The target is a Knr4/Smi1-like domain-containing protein from Gammaproteobacteria.

Target sequence: MNIAELNINVGGRPSVGFSGDESSVHALEARLGRRLPASYLQFIRSANGGHPEAGSFFLDASSDASVGVDWFYSLGGAAADSLEKALDDWAQVLGPFMLPLGRDGGGSQFYISLDSPSGSVWYYSHEGSERIQLADSFDEFLQQLQVHPDFI

Starting minibinder: PLRLPRFDEIEEFAAFAHEKILPIVREFRAEGRLEGRIPIAEMWDEYQEFRRLNPDADPVAQEFMEFVARERNR

The two are predicted to dock like this:
Amino acid sequence: MNIAELNINVGGRPSVGFSGDESSVHALEARLGRRLPASYLQFIRSANGGHPEAGSFFLDASSDASVGVDWFYSLGGAAADSLEKALDDWAQVLGPFMLPLGRDGGGSQFYISLDSPSGSVWYYSHEGSERIQLADSFDEFLQQLQVHPDFI
Amino acid sequence: PLRLPRFDEIEEFAAFAHEKILPIVREFRAEGRLEGRIPIAEMWDEYQEFRRLNPDADPVAQEFMEFVARERNR
């Protein structure tokens, strides 16, 4: 789906894009030791965090196994929604060059590996300490997100 | 206004909901009247109850969604 079709919202209102200057982006890049993918930057300038209505990622064609984004972190956001705080909280677990992206309803993490050439997207299963690659790039990840047919 | 059809099966209801009710759900979310995603099976149960309470009515979809919002905010 494209970014508009994800219907990312905060408190029932459409999420606002990141309006900060390049210094905020450069500060995050300095913390990570890598440049952010262009597709991710375009994403946060369109919708800077929030709940996606179309946040389900199916792990196979049968739709028996899926993971769902409950919340995308926001650059410069407050408290638990903050990308910067998520990086503080998860850097040791996720390892170097990993950009926290969001979480599911149980607190498991979605993240971007900036150590990969295309910025692959991963899921960290908090319960099992398991890491699953979901997509080869952030663009591919967004394209595969969908509304779960059992939800509205 | 969008009329609320009669449905005998959850699959027909689900298709209509995703195609025609979703814009109303989005408006309710924007107004803070609904939060999070709704399992279709639960909305189907709410539809059946709404119809049971209004057996001879010809309601619009907005009226059904007002009922859903009230039930979920009790």

Every structure and outcome here reflects a prediction model's view of the interface, not a laboratory measurement.

Q: What happens when the starting binder takes Pro1Gln at its N-terminus and Phe28Leu in helix 1?

A: The calculation is essentially indifferent. Neither position has a steady contact with the target before or after, which may be why a more polar terminus and a smaller hydrophobic side chain are tolerated. The starting design remains the current lead.

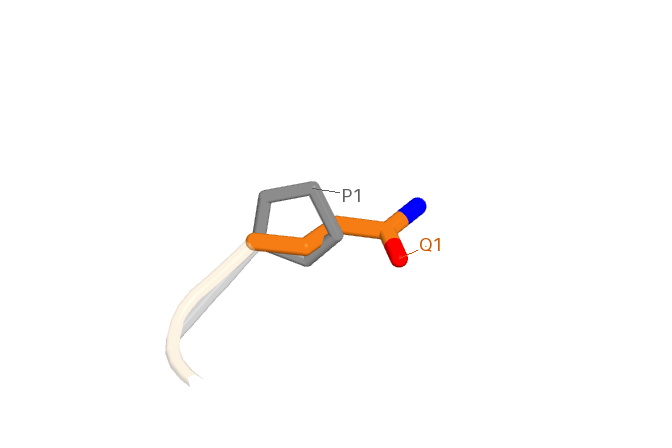
Pro1Gln is shown with the old side chain gray and the new one orange; target residues, blue in close-ups, are too distant to appear here. Dashes in these pictures mark polar contacts in a single prediction; only those that persist from model to model count as bonds in the text.

Q: How do Arg26Lys in helix 1 and Ile40Val in helix 2 fare?

A: This mutant is disfavored by the calculation and cannot be placed reliably on the target. In the current lead, Arg26 forms a salt bridge with target Glu53, while binder Ile40 lies against target Asp150, Phe151 and Ile152. Lysine keeps the charge with less reach, and valine is one carbon smaller than isoleucine, so either could loosen the fit.

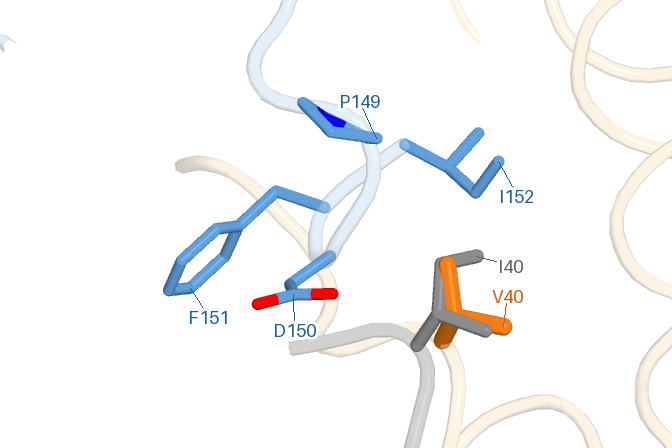
Ile40Val is shown beside target Pro149, Asp150, Phe151 and Ile152.

Q: What about Ala17Val in helix 1, Pro39Tyr in the following loop, and Ile40Met and Met43Glu in helix 2?

A: The set is computed to be unfavorable, with no dependable binding geometry. The binder's original Pro39 rests on target Phe151, and its Ile40 and Met43 on target Ile152, which binder Ala17 only grazes. Reshaping this hydrophobic cluster and adding a negative charge probably disrupts it, though no single edit can be blamed.

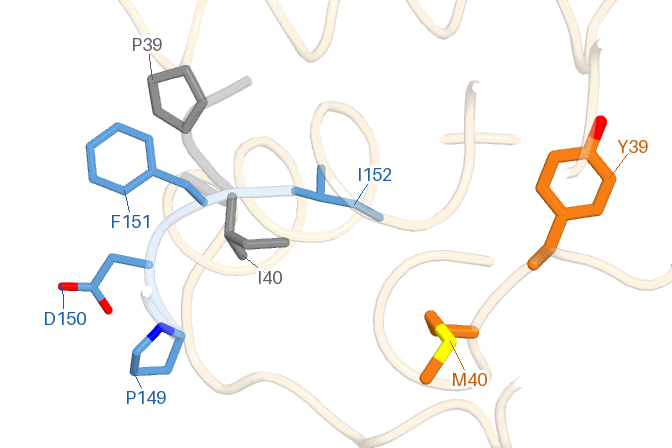
Ile40Met and Pro39Tyr are overlaid on the earlier pose, with target Pro149 through Ile152.

Q: What comes of combining Ile21Leu in helix 1, Asp56Gly and Val60Thr in the loop after helix 2, and Phe67Tyr in helix 3?

A: The calculation strongly favors this mutant, and it becomes the current lead with all four edits. None of these positions contacts the target steadily, before or after. Elsewhere, binder Arg26 settles against target Gly11 and Gly12, and binder Arg29 gains a hydrogen bond to target His51. Binder His18 releases target Pro149 and Phe151, and binder Met43 leaves target Ile152. The edits may adjust how the helices sit, but the contacts do not reveal which one matters.

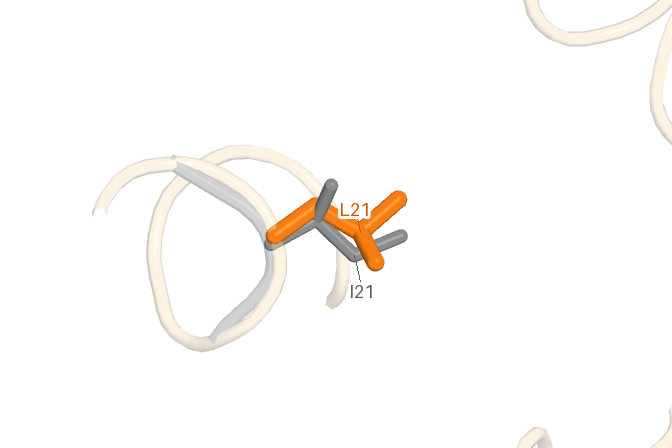
Ile21Leu is shown with the old binder overlaid on the new pose and no target residue within range.

Q: How does the current lead respond to Glu27Asp in helix 1 and Ile40Asn in helix 2?

A: The pair is computed to be highly unfavorable, and the binder's placement becomes uncertain. Binder Glu27 had touched target Gly11 and formed a salt bridge with target Arg13, which the shorter aspartate may not reach. Asparagine at binder position 40 offers a polar amide where target Phe151 and Ile152 had met hydrocarbon, a likely mismatch.

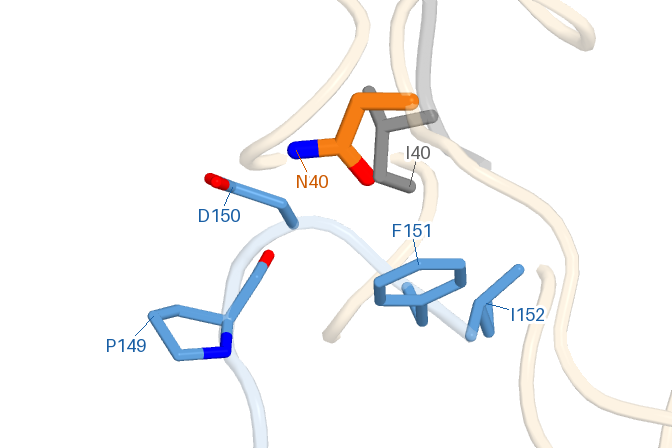
Ile40Asn is overlaid on the earlier pose near target Asp150, Phe151 and Ile152.

Q: What is the effect of Glu31Gln in helix 1 with Pro55Gly in the loop after helix 2?

A: This mutant is favored by the calculation, so both edits join the current lead. One removes a negative charge and the other frees the backbone, but neither position holds a target contact in either form. Binder Met43 regains its packing against target Ile152, suggesting an indirect benefit that cannot be assigned to either edit.

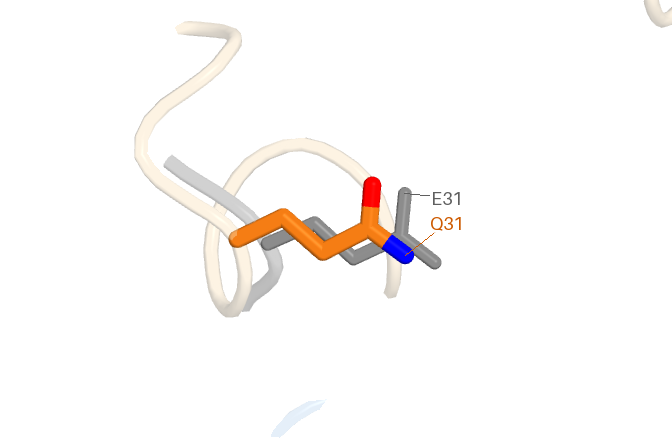
Glu31Gln is shown with no target residue near enough to draw.

Q: Suppose the binder takes Arg29Tyr in helix 1 and Arg37Asn in the adjoining loop. What follows?

A: The calculation strongly disfavors the pair and finds no convincing arrangement. Binder Arg29 had packed against target His51 and Trp71, formed a salt bridge with Asp70 and hydrogen-bonded to the Ile152 backbone. Binder Arg37 had hydrogen-bonded to target Ser56 and Ser66 while lying on Gly68 and Phe151. Arginine combines length, positive charge and several hydrogen-bond donors, a combination neither replacement offers.

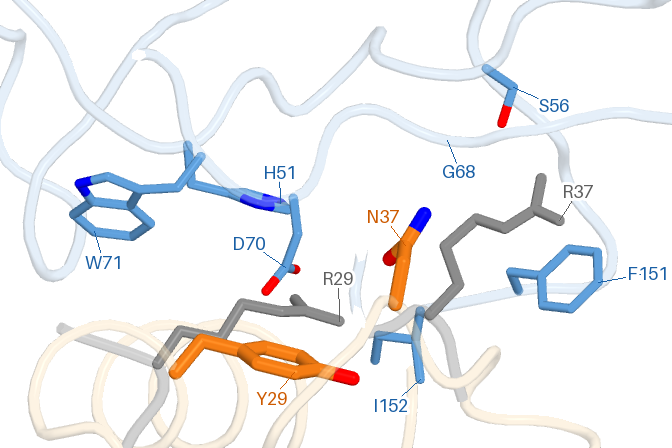
Arg37Asn and Arg29Tyr are overlaid on the earlier pose among target His51, Ser56, Asp70, Trp71 and Phe151.

Q: Where do Leu22Glu and Ala30Ile, both in helix 1, take the design?

A: They are computed to be very unfavorable, leaving the complex poorly defined. In the current lead, Leu22 touches target Ile152 and Ala30 touches target Val10. Glutamate would put a charge against a hydrophobic side chain, while isoleucine may crowd a spot that fits a methyl group.

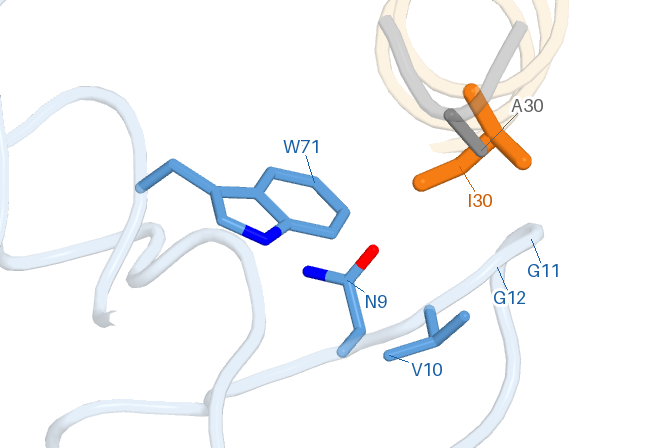
Ala30Ile is shown with target Asn9 through Gly12 and Trp71.

Q: And Glu27Gln in helix 1 together with Arg37Val in the loop?

A: This mutant is heavily disfavored by the calculation, with no trustworthy docking. Binder Glu27 only brushes target Gly11 in the current lead, so suspicion falls more on the loop edit. Valine's short side chain cannot reproduce the hydrogen bonds from binder Arg37 to target Ser56 and Ser66.

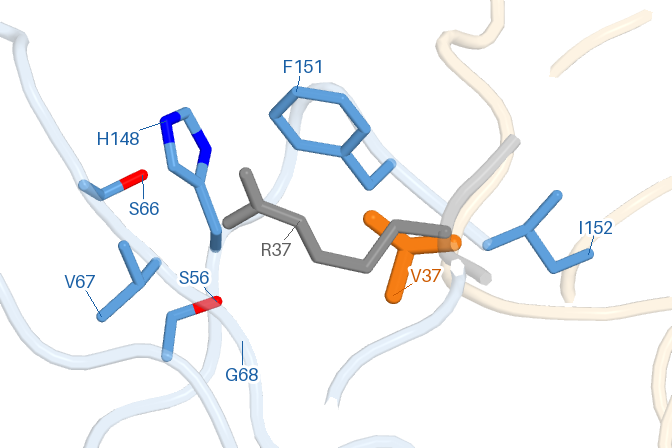
Arg37Val is overlaid on the earlier pose, facing target Ser56, Ser66, Gly68 and Phe151.

Q: What do Ala17Gly, Val25Ile and Arg26Lys in helix 1 do alongside Gly36Asn in the loop?

A: Together they are computed to be highly unfavorable, and no reliable complex emerges. Binder Val25 had packed against target Ile152, with binder Ala17 at the fringe. Binder Arg26 had engaged target Gly11, Gly12 and Glu53, and the backbone of binder Gly36 had hydrogen-bonded to target Asp70. Adding glycine can weaken a helix, and removing it can strain a turn. Either is plausible here, as is a poorer fit at binder position 25 or 26.

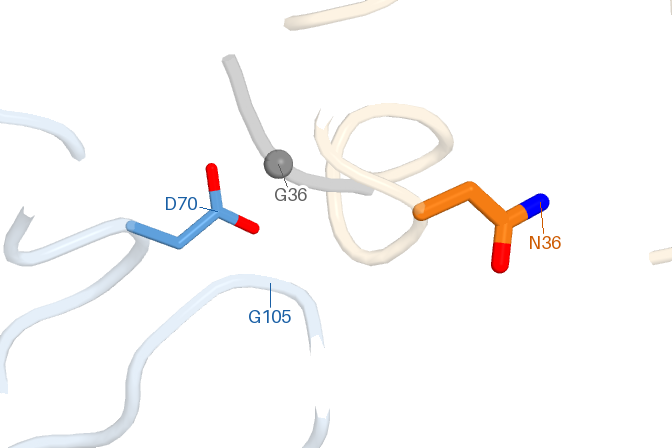
Gly36Asn is overlaid on the earlier pose next to target Asp70 and Gly105.

Q: How does helix 1 take to Arg26His and Arg29Gln?

A: The calculation disfavors them by a wide margin and cannot settle the binder's position. The two binder arginines had formed salt bridges with target Glu53 and Asp70, respectively. Histidine is mostly neutral, glutamine is uncharged and both are shorter, so these acidic residues probably lose their partners.

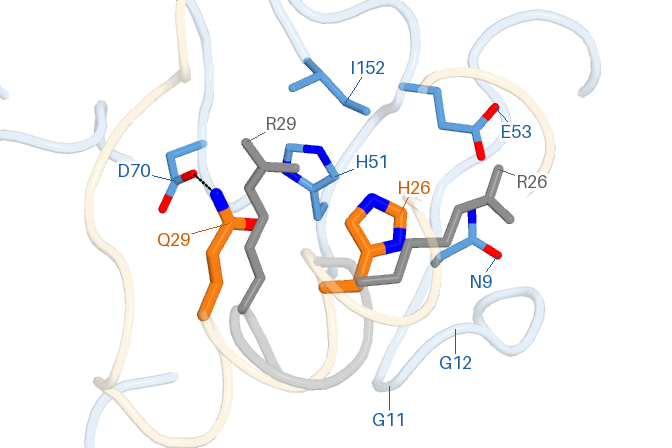
Arg26His and Arg29Gln are shown with target Gly11, Gly12, His51, Glu53 and Asp70.

Q: What if the same helix carries Val25Phe and Arg29Glu?

A: The result is computed to be very unfavorable, with the binding geometry unresolved. Glutamate at binder position 29 would face target Asp70, likely turning attraction into repulsion. Phenylalanine may also be too bulky for the place where binder Val25 meets target Ile152.

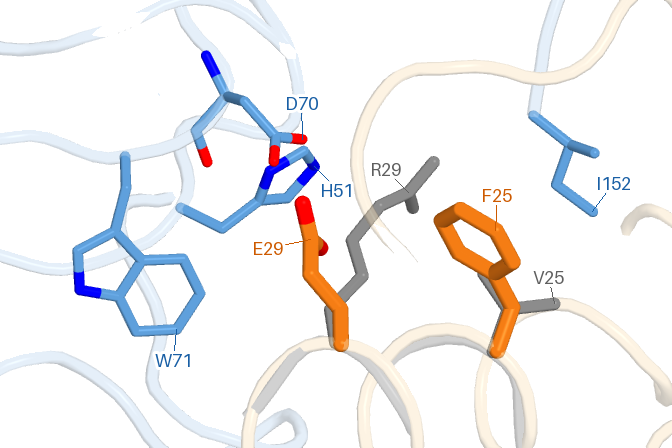
Arg29Glu and Val25Phe are overlaid on the earlier pose with target His51, Asp70, Trp71 and Ile152.

Q: How do the neighboring loop edits Arg37Tyr and Ile38Phe compare with the current lead?

A: They are strongly disfavored by the calculation. Binder Phe38 keeps the backbone hydrogen bond with target Ile152, which needs no particular side chain. Binder Tyr37 lies against target Glu53, Val147, Phe151 and Ile152 but lacks arginine's bonds to target Ser56 and Ser66. Although binder His18 picks up target Phe151 and Ile152, binder Arg26 leaves target Gly11 and Gly12, and binder Arg29 loses its salt bridge to target Asp70. The new packing apparently cannot replace the polar network.

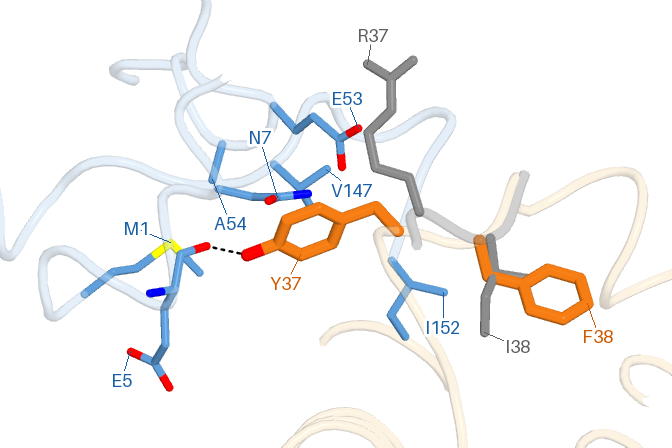
Arg37Tyr and Ile38Phe are shown with the old binder overlaid on the new pose, near target Glu53, Val147 and Ile152.

Q: What results from Ile24Pro in helix 1 and Pro39Asp in the loop?

A: This mutant is computed to be highly unfavorable. Binder Asp39 still meets target Phe151 as proline did, though a carboxylate is a less natural partner for the ring. Binder position 24 stays out of the interface, but proline can distort a helix. That would fit the changes nearby: binder Leu22 loses target Ile152 and binder Arg26 loses target Gly11, while binder His18 gains target Pro149 and Ile152.

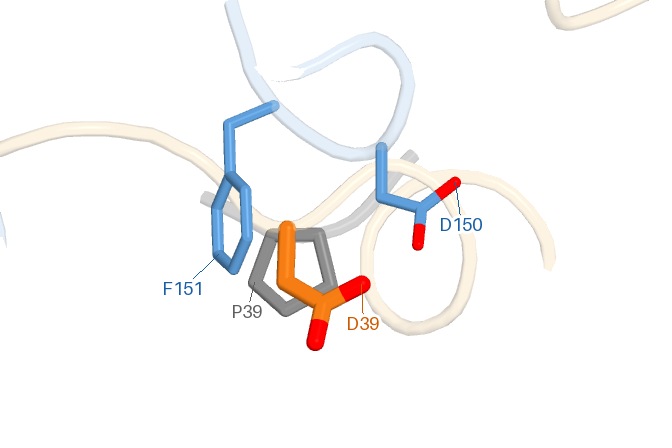
Pro39Asp is shown beside target Asp150 and Phe151.

Q: How about Leu22Val in helix 1 with Ile38Val in the loop?

A: The calculation heavily disfavors the pair and yields no credible placement. Valine may be too short to reach target Ile152 as binder Leu22 does, and it suits helices less well. Binder Ile38 bonds to target Ile152 through its backbone, so that contact alone does not explain any cost of trimming its side chain.

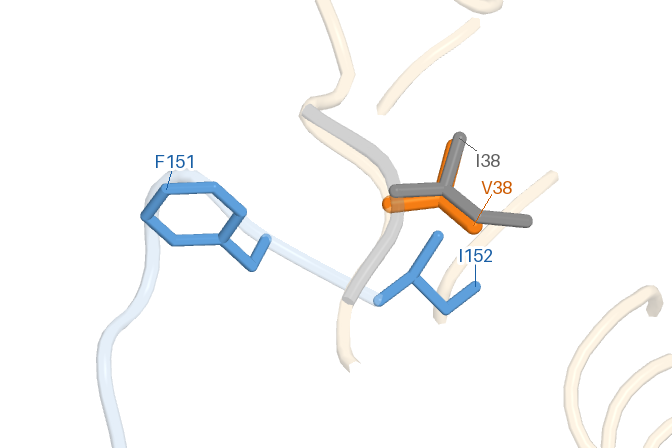
Ile38Val is overlaid on the earlier pose beside target Phe151 and Ile152.

Q: What do Leu22Met and Ala30Ser bring to helix 1?

A: Their combined effect is computed to be very unfavorable. Binder Met22 keeps the contact with target Ile152 and also reaches Glu53, while binder Ser30 gives up target Val10 and merely skims Gly11. Binder Arg26 trades target Gly11 for Asn9, binder Arg37 loses target Gly68, and binder His18 gains target Ile152. With the earlier mutants, this suggests that the specific shapes of leucine and alanine may help seat the helix.

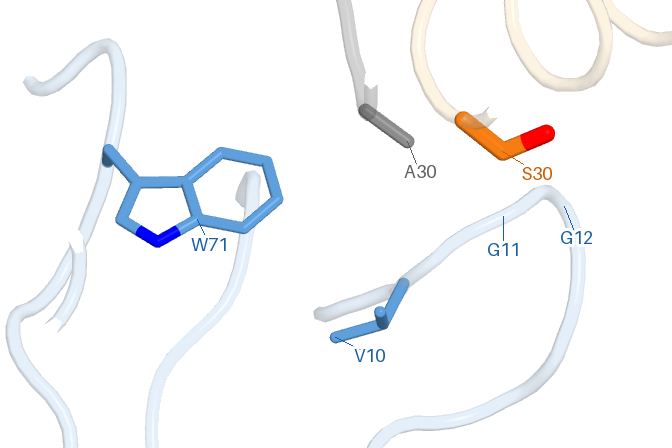
Ala30Ser is shown with target Val10, Gly11, Gly12 and Trp71.

Q: What happens with Glu35His and Arg37Phe in the loop after helix 1?

A: This mutant is strongly disfavored by the calculation, and the binder shifts on the target. Binder His35 loses glutamate's faint contacts with target Asp70 and Gly105. Binder Phe37 nestles among target Met1, Glu53, Ala54, Val147, Phe151 and Ile152, but its ring cannot make arginine's hydrogen bonds. Binder His18 gains target Pro149 and Ile152, while binder Arg26 loses Gly11, Gly12 and Glu53 on the target. As with tyrosine, broad aromatic packing seems a poor exchange.

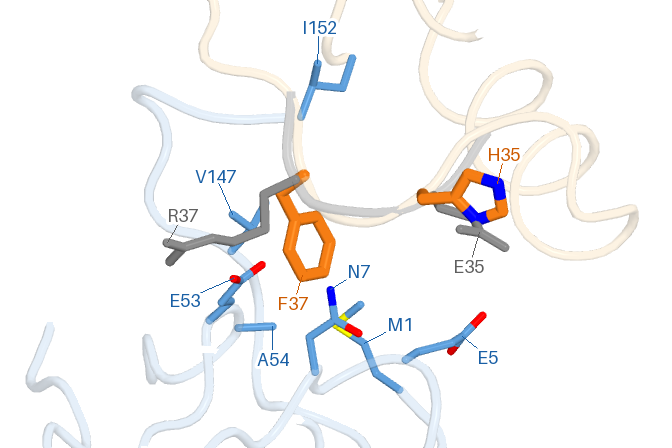
Arg37Phe and Glu35His are shown with the old binder overlaid on the new pose, near target Met1, Glu53, Ala54 and Val147.

Q: How does helix 1 fare with Leu22Phe, Glu27Met, Arg29Lys and Ala30Phe?

A: The combination is computed to be highly unfavorable. Binder Phe22 keeps target Ile152 and adds Val147, binder Phe30 moves from target Val10 to Gly12 and Arg13, and binder Met27 has no lasting partner. Binder Lys29 still bonds to the target Ile152 backbone but pairs with Glu53 instead of Asp70. Binder Arg26 loses its own bridge to target Glu53, and binder Gly36 its bond to target Asp70. Binder His18 gains contacts along the target's tail, yet these seem not to offset the rearrangement.

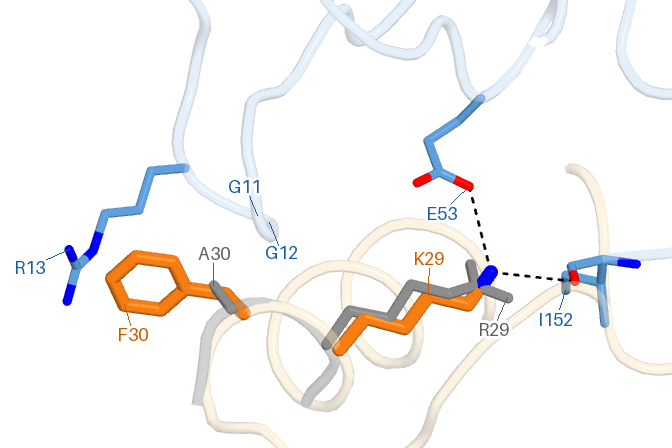
Arg29Lys and Ala30Phe are shown with the old binder overlaid on the new pose, near target Gly12, Arg13, Glu53 and Ile152.

Q: What comes of Lys20Asn in helix 1 and Glu35Ser in the loop?

A: The pair is computed to be about neutral, and neither edit is kept. Binder position 20 has no steady target contact either way. Binder Ser35 replaces glutamate's glancing contacts with a hydrogen bond to the backbone of target Gly105, showing that a new bond need not improve the prediction.

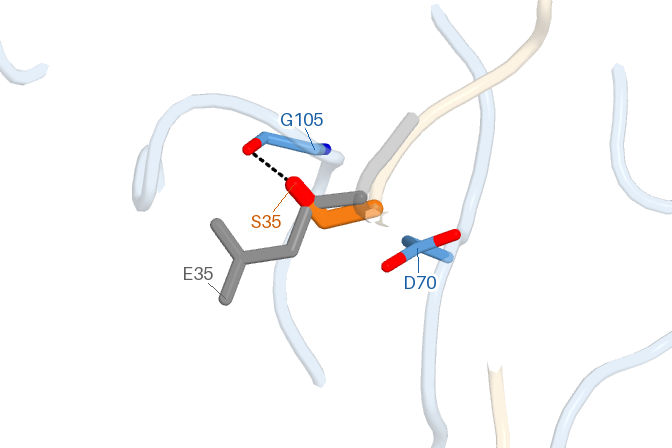
Glu35Ser is shown beside target Asp70 and Gly105.

The best design overall carries Ile21Leu, Glu31Gln, Pro55Gly, Asp56Gly, Val60Thr and Phe67Tyr. The calculation strongly favors it over the start and is confident about its interface.

Its sequence is: PLRLPRFDEIEEFAAFAHEKLLPIVREFRAQGRLEGRIPIAEMWDEYQEFRRLNGGADPTAQEFMEYVARERNR

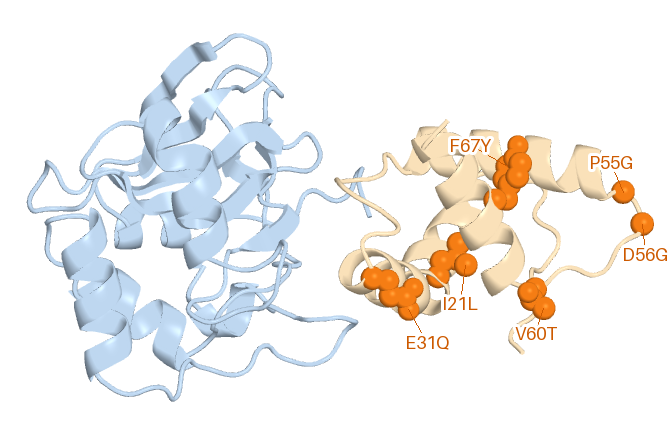
The whole complex is shown with the target pale blue, the binder pale orange and the side chains that differ from the start as orange spheres.

The predictions favor a binder that wraps the target's C-terminal Asp150, Phe151 and Ile152 in closely fitted hydrophobic side chains. Binder Leu22, Val25, Ile40 and Met43 surround target Ile152, while binder Pro39 and Ile40 cover target Phe151. The backbones of binder Ile38 and Ile40 hydrogen-bond to this tail.

Around that core, they favor three binder arginines: Arg26 for target Glu53, Arg29 for target Asp70 and the Ile152 backbone, and Arg37 for target Ser56 and Ser66. Small binder residues complete the fit, with Ala30 against target Val10 and the Gly36 backbone bonded to target Asp70.

Because every mutant combines edits, these preferences are inferences. The predictions argue against replacing the arginines, even with lysine or aromatic rings, against resizing the hydrophobic contacts or making them polar, and against proline within helix 1. The computed gains come from sets of edits outside the contact surface that leave the contacting residues unchanged.